# Substitutions in a minibinder against a Bacteroidia AAA ATPase

The binder covered a largely helical surface of an AAA ATPase from Bacteroidia, where exposed hydrophobic side chains and a histidine lay among arginines and lysines. The target sequence may represent a single domain of the protein.

Target sequence: MAHGFNPVRSVERFSFGDRAACERLFYQAFRFVDRTCREVRPLPEYEQIIDWMTDTGGKGLILTGDCGRGKTTILTGVLPLLFMHCKGRVLAPIHADKLPGELVPYLKRWAYCVDEVGVESKVNNYGERYEGFQVLINEAERLLKPVFVSTNLDSEMMTRRYDKRTTDRVIRLCRAVRFAGESLRE

Starting binder, 69 residues with two helices: EDEEEEDDDDDEEDDDEEELKQLKNMKENLKEYLKTLDPNDDEEKDLKKFLQKIIKKIEKKKEKLEEDQ

Backbone model:
């Protein structure tokens, strides 16, 4: 995009290697995390994440869809291993249900990794009630922190729960991967 | 492997303690899983190397956090 000189600070951009290396790393980490799956079948969703690993472009990930296979595994297991293996960084997953009690210390993390966004209660701070996820997204944008999210909410539901502004920010901060593979059929 | 020393004495003690707890849990899980791998299986041999490298990175990160003066 040629808009003249624009030295904008941005979220840190990562690469985990070329495509072949990223594919190998992904499946090695996945096999460790999901011990019950002796054969990890390639899925289009996994290919999208592997593509992201080659060059994040300064974006985190939002993993959506009704099928739960893989979203939590990737967010809470695979990504932390990859960041430790390749970058020496401690990615700390948190379940959204923990936000009401743990928001303030969690805000100090270098990146936010929140599993099951949408199931949590509002934060209650001396009678003031607010959405912890909205605070996290605002902080991530302000401080240029990577964001990783899994959710069963679609964009309409997320907008109803949090608001349009938050949804738009998540879409801008994250590359979306929708989990709708063949095992979706009940 | 000295390029990681700069990261900072800027941190608060609470943050270091939480990271150390996380690193400890991750390392324990990796070590327990390593015990289940068959050293004679070629696929599990490659996975073992991958996990051992992660453990080595964890140990290096823990040492750096503990050297916080």
């Amino acid at each position: 995009m040629a808009h003249g000189f624009n030295p904008v600070r941005s979220v840190e951009r990562f690469s985990f290697g070329d495509r072949a290396a990223c594919e190998r790393l992904f499946y090695q980490a996945f096999r460790f995390v999901d011990r019950t799956c002796r054969e990890v079948r390639p899925l289009p969703e996994y290919e999208q994440i592997i593509d992201w690993m080659t060059d994040t472009g300064g974006k985190g990930l939002i993993l959506t869809g009704d099928c739960g296979r893989g979203k939590t595994t990737i967010l809470t297991g695979v990504l932390p291993l990859l960041f430790m293996h390749c970058k020496g960084r401690v990615l700390a997953p948190i379940h959204a249900d923990k936000l009401p009690g743990e928001l303030v210390p969690y805000l100090k993390r270098w990146a936010y990794c929140v599993d099951e966004v949408g199931v949590e209660s509002k934060v209650n701070n001396y009678g003031e009630r607010y959405e912890g996820f909205q605070v996290l997204i605002n902080e991530a944008e302000r401080l240029l922190k990577p964001v990783f999210v899994s959710t069963n909410l679609d964009s309409e539901m997320m907008t109803r729960r949090y608001d349009k502004r938050t949804t738009d920010r998540v879409i801008r901060l994250c590359r979306a991967v929708r989990f709708a593979g063949e095992s979706l059929r009940e | 492997e000295d390029e990681e020393e700069e990261d900072d004495d800027d941190d608060e003690e609470d943050d270091d303690e939480e990271e150390l707890k996380q690193l400890k849990n991750m390392k324990e899980n990796l070590k327990e899983y390593l015990k289940t791998l068959d050293p004679n299986d070629d696929e599990e041999k490659d996975l073992k190397k991958f996990l051992q490298k992660i453990i080595k990175k964890i140990e290096k990160k823990k040492e750096k956090l503990e050297e916080d003066q």

On binder helix 1, E19, Q22 and L23 gathered around target V90, M26 met target M84, and L30 and Y33 lay against target F32. Helix 2 ran from target R31, past Q28 and H85, to M84 and V90.

All structures and binding outcomes were computational predictions, and none was measured. Each variant was made from the running best, initially the starting binder, and compared with it. Substitutions always refer to the binder.

(1) Y33K replaced a tyrosine resting on target F32 and R35, and E66R changed a helix 2 residue with no stable target contact. Predicted binding was greatly reduced. The complex could not be modelled reliably. Loss of the aromatic ring was the likelier cause, although the two substitutions were not separated.

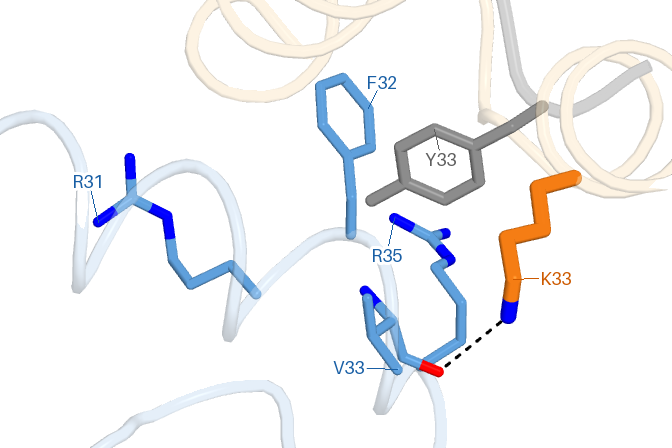
Y33K near target R31, F32, V33 and R35, with the old side chain in gray, the new one in orange and target residues in blue. Dashes in these pictures mark polar contacts in a single prediction; the description keeps to bonds found in a majority of the models.

(2) E12K altered a glutamate that grazed target K108, while Y33H exchanged the ring lying on target F32 and R35. The variant scored far below the running best. No dependable binding mode emerged, which suggested that a smaller, more polar ring might not replace tyrosine, though E12K may have contributed.

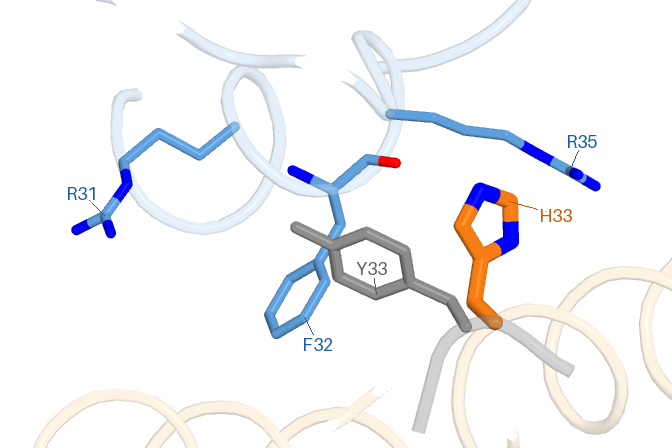
Y33H beside target R31, F32 and R35.

(3) D7P placed proline in a binder loop, where aspartate had made no lasting contact with the target. The predicted effect was negative. Proline made none either, while binder K57 gained contact with target H85 and binder K61 lost target V90. These distant changes did not clearly explain the result.

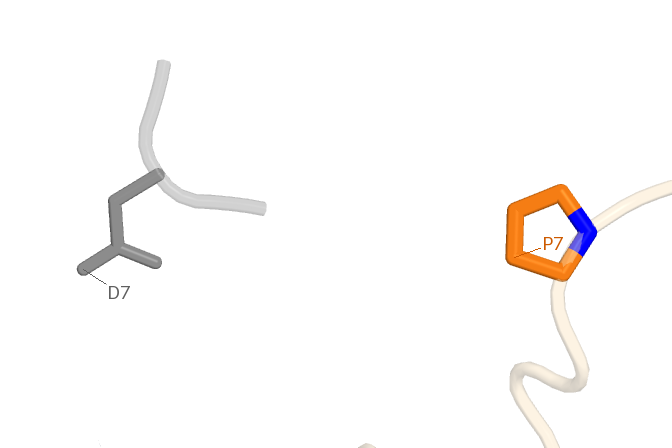
D7P, with the old binder laid onto the new pose and no target residue close enough to draw.

(4) Q22F replaced a helix 1 glutamine that touched target V90 and A92 and hydrogen-bonded to the backbone of L91. The modelled interface improved, and Q22F was carried forward. The phenylalanine lay against target V90 and P93, binder E19 gained a salt bridge to target R109, and binder M26 reached target P80. Covering this nonpolar loop patch probably outweighed the lost hydrogen bond.

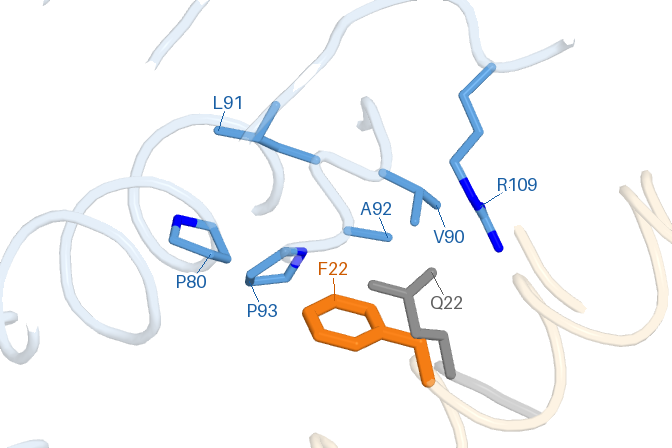
Q22F among target P80, V90, L91, A92, P93 and R109.

(5) E6T changed a loop residue without a regular target partner, and Y33E put an acid in place of the ring on target F32 and R35. The predicted effect was strongly negative. The binder could not be placed with confidence, and suspicion fell mainly on position 33, the only one of the pair at the interface.

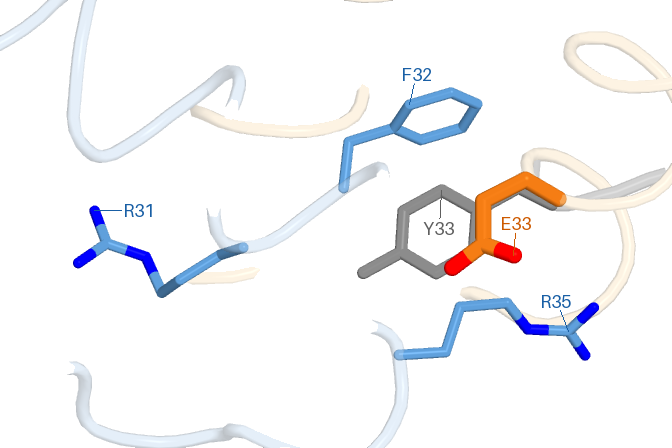
Y33E with target R31, F32 and R35.

(6) E19M replaced a glutamate that touched target V90 and formed a salt bridge with R109, while I54T replaced a helix 2 isoleucine set against target L81, M84 and H85. Predicted binding was improved, and both substitutions were kept. M19 lay along target V90 and R109, and T54 touched and hydrogen-bonded to target H85. Binder L30 and F50 both reached target L81, and F50 added a backbone hydrogen bond with target H85. The smaller threonine may have let the helix settle while giving the histidine a polar partner, but its share could not be separated from that of M19.

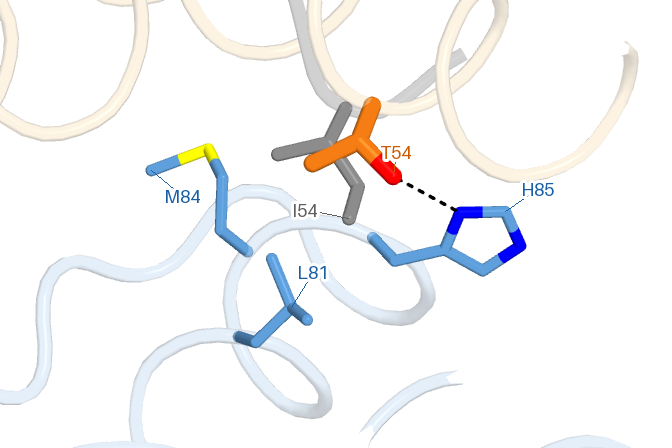
I54T beside target L81, M84 and H85.

(7) E18Y altered a residue in marginal contact with target R109, and F50Y added a hydroxyl to a ring surrounded by target L25, Q28, A29, L81 and H85. The pair scored far below the running best. No reliable complex was obtained. The largely nonpolar pocket may have had no room or partner for a hydroxyl, although an effect of E18Y was not excluded.

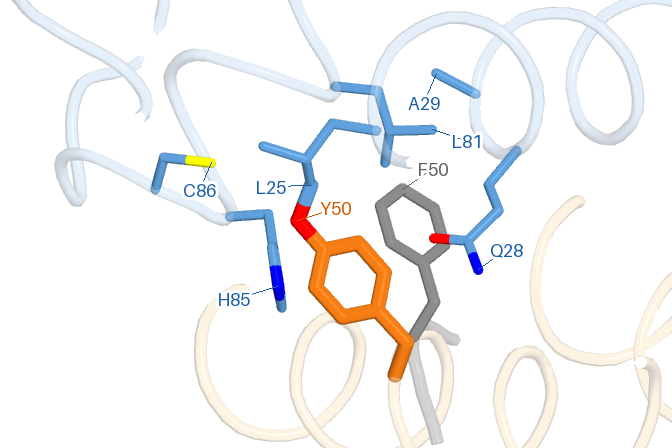
F50Y among target L25, Q28, A29, L81, H85 and C86.

(8) Y33E was made alone, again removing the tyrosine from target F32 and R35. The modelled interface deteriorated sharply. Glutamate still touched both residues and even formed a salt bridge with R35, but binder L30 lost target L81 and binder L47 lost target R31. Charge pairing apparently could not make up for a broad aromatic face, which can stack with both phenylalanine and arginine.

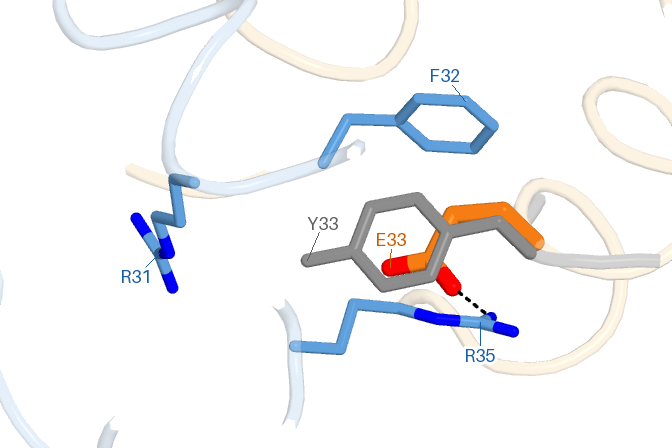
Y33E next to target R31, F32 and R35.

(9) E5A changed a loop residue that had no persistent contact, and F22S removed the ring covering target V90 and P93. Predicted binding was reduced. Neither new residue engaged the target, and a salt bridge between binder D15 and target R109 disappeared. Serine was probably too short and polar to cover the patch, consistent with variant 4.

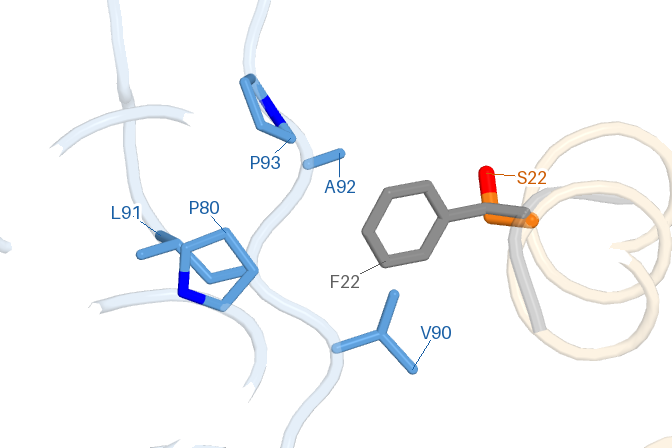
F22S with target P80, V90, L91, A92 and P93.

(10) D11N neutralized a helix 1 aspartate that only brushed target K108. Predicted binding was essentially unchanged, and the substitution was not kept. Asparagine brushed the same lysine, suggesting that this peripheral charge mattered little.

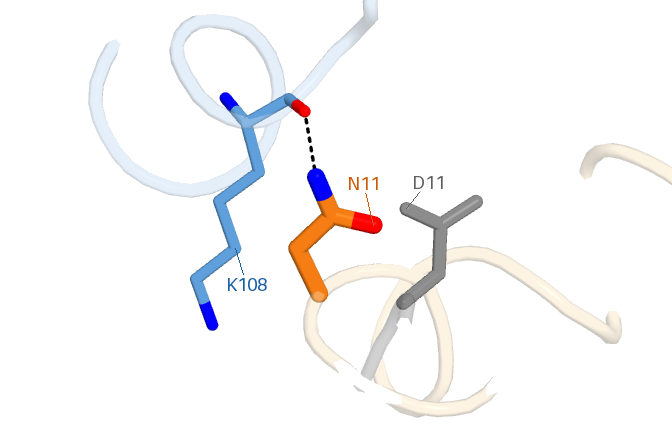
D11N near target K108.

(11) Y33L substituted an aliphatic side chain for the ring on target F32 and R35, and D46S changed a residue at the edge of target Q28. The predicted effect was large and negative. The binding mode was left uncertain. Hydrophobicity alone seemed insufficient at position 33, with the caveat that D46S was not tested separately.

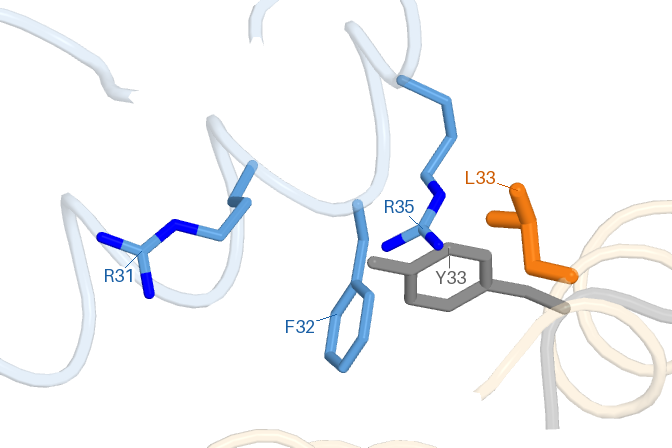
Y33L beside target R31, F32 and R35.

(12) E12R reversed the charge of a residue now lying against target K108, and L23D replaced a leucine touching target V90. Predicted binding fell steeply. The binder shifted, with R12 grazing target R89 and W110 and D23 making no stable contact. Binder M19, F22 and L30 lost target V90, P93 and L81, respectively, and new contacts, including a salt bridge from binder E18 to target R109, did not compensate. A charge within the hydrophobic cluster was a plausible cause, as was an arginine near target K108.

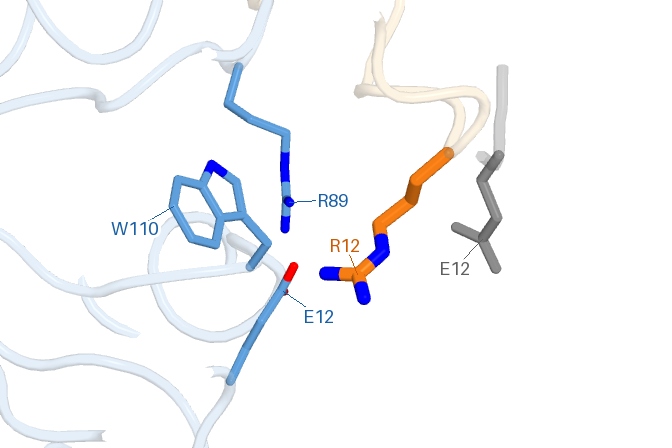
Binder E12R with target E12, R89 and W110, the old binder laid onto the new pose.

(13) L23V shortened the side chain on target V90, and F50S took the ring out of the pocket formed by target L25, Q28, A29, L81 and H85. This variant scored far below the running best. It gave no trustworthy pose, probably because serine left the pocket empty, though L23V may have added to the loss.

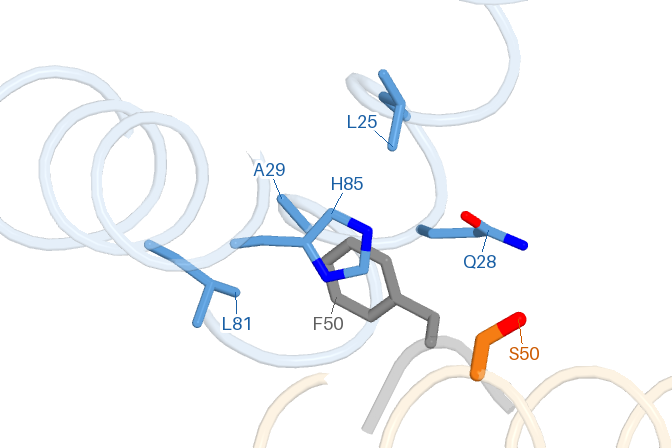
F50S among target L25, Q28, A29, L81 and H85, with the variant laid onto the earlier design's pose.

(14) D15S removed a helix 1 aspartate that lay against target R109 and formed a salt bridge with it. The predicted effect was about neutral, and D15 was retained. Serine had no consistent contact, so the bridge appeared dispensable, as ion pairs exposed to water often are.

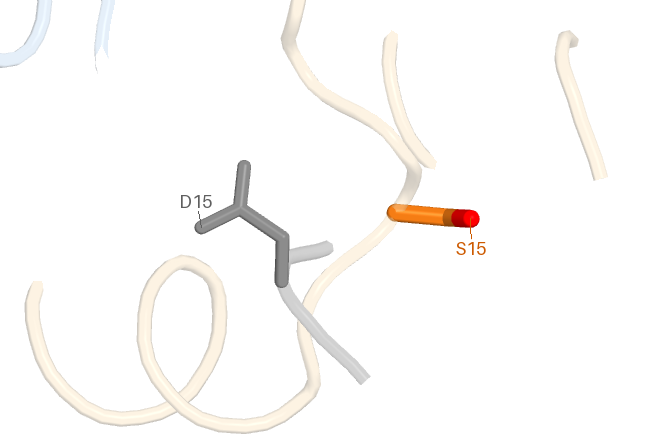
D15S, with the old binder laid onto the new pose and no target residue near enough to show.

(15) L30I replaced a leucine touching target F32 and L81, and K57M replaced a helix 2 lysine lying across target M84 and H85. The variant scored above the running best and took its place. I30 kept only target F32, while M57 kept both of the lysine's partners. Methionine may have supplied similar packing without the cost of partly burying a charge, but neither substitution was tested alone.

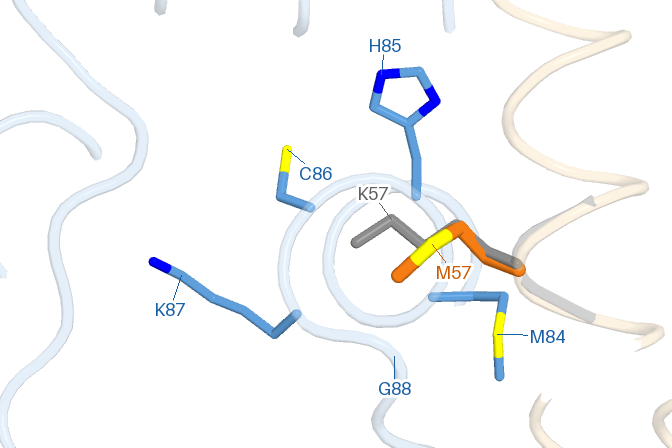
K57M beside target M84, H85, C86, K87 and G88.

(16) D7P revisited the loop position that lacked a stable contact, together with D46A at a residue that skimmed target Q28. Predicted binding stayed about the same, and neither was adopted. P7 remained free of the target, and A46 still only skimmed it. The contacts did not show why the loss seen in variant 3 failed to recur.

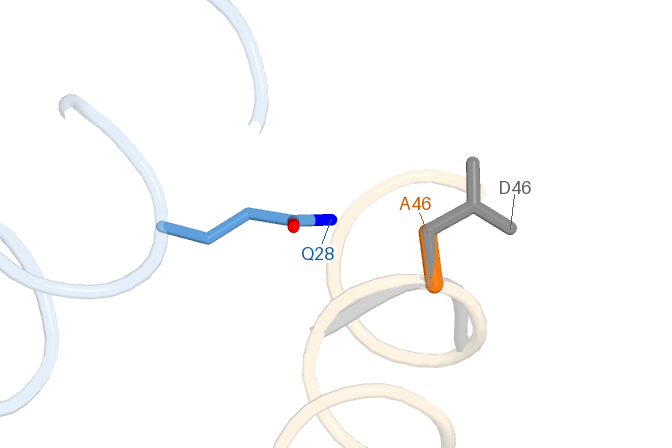
D46A near target Q28.

(17) L47H replaced a leucine resting on target Q28 and R31, and F50N replaced the ring enclosed by target L25, Q28, A29, L81 and H85. Predicted binding was severely reduced. No convincing complex was modelled. Making two neighbouring helix turns polar probably removed much of the hydrophobic grip of helix 2, though their separate effects were unknown.

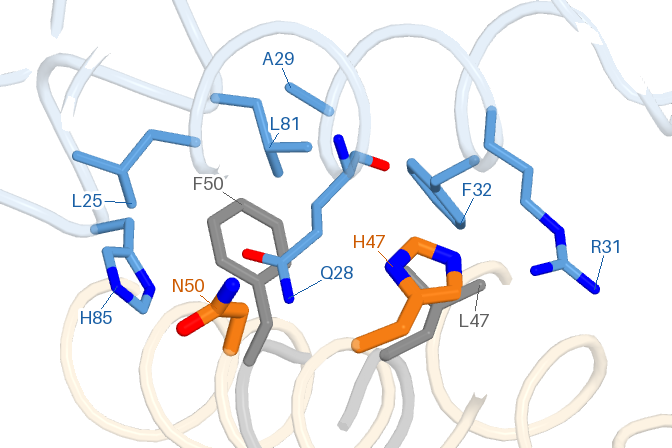
F50N and L47H with target L25, Q28, A29, R31, F32, L81 and H85, the variant laid onto the earlier design's pose.

The best design overall was variant 15, which carried E19M, Q22F, L30I, I54T and K57M. It scored far above the starting binder, and its interface was predicted with confidence.

Final binder: EDEEEEDDDDDEEDDDEEMLKFLKNMKENIKEYLKTLDPNDDEEKDLKKFLQKTIKMIEKKKEKLEEDQ

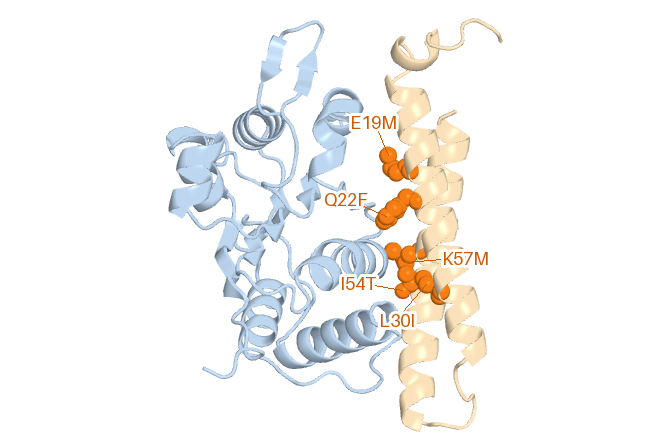
The final complex, with the target in pale blue, the binder in pale orange and side chains that differ from the start as orange spheres.

Against this target, the predictions favored two aromatic anchors on the binder: tyrosine at 33, over target F32 and R35, and phenylalanine at 50, in the pocket lined by target L25, Q28, A29, L81 and H85. Every variant that altered either scored far lower, although only Y33E was isolated. They also favored phenylalanine at 22, within a hydrophobic cluster with binder M19 and L23 around target V90. Evidence from paired substitutions supported a small hydrogen-bonding residue at 54 facing target H85, and nonpolar residues at 30 and 57. The predictions argued against shrinking the aromatic residues, making them more polar or placing a charge at 23, whereas the peripheral acids at 11 and 15 counted for little.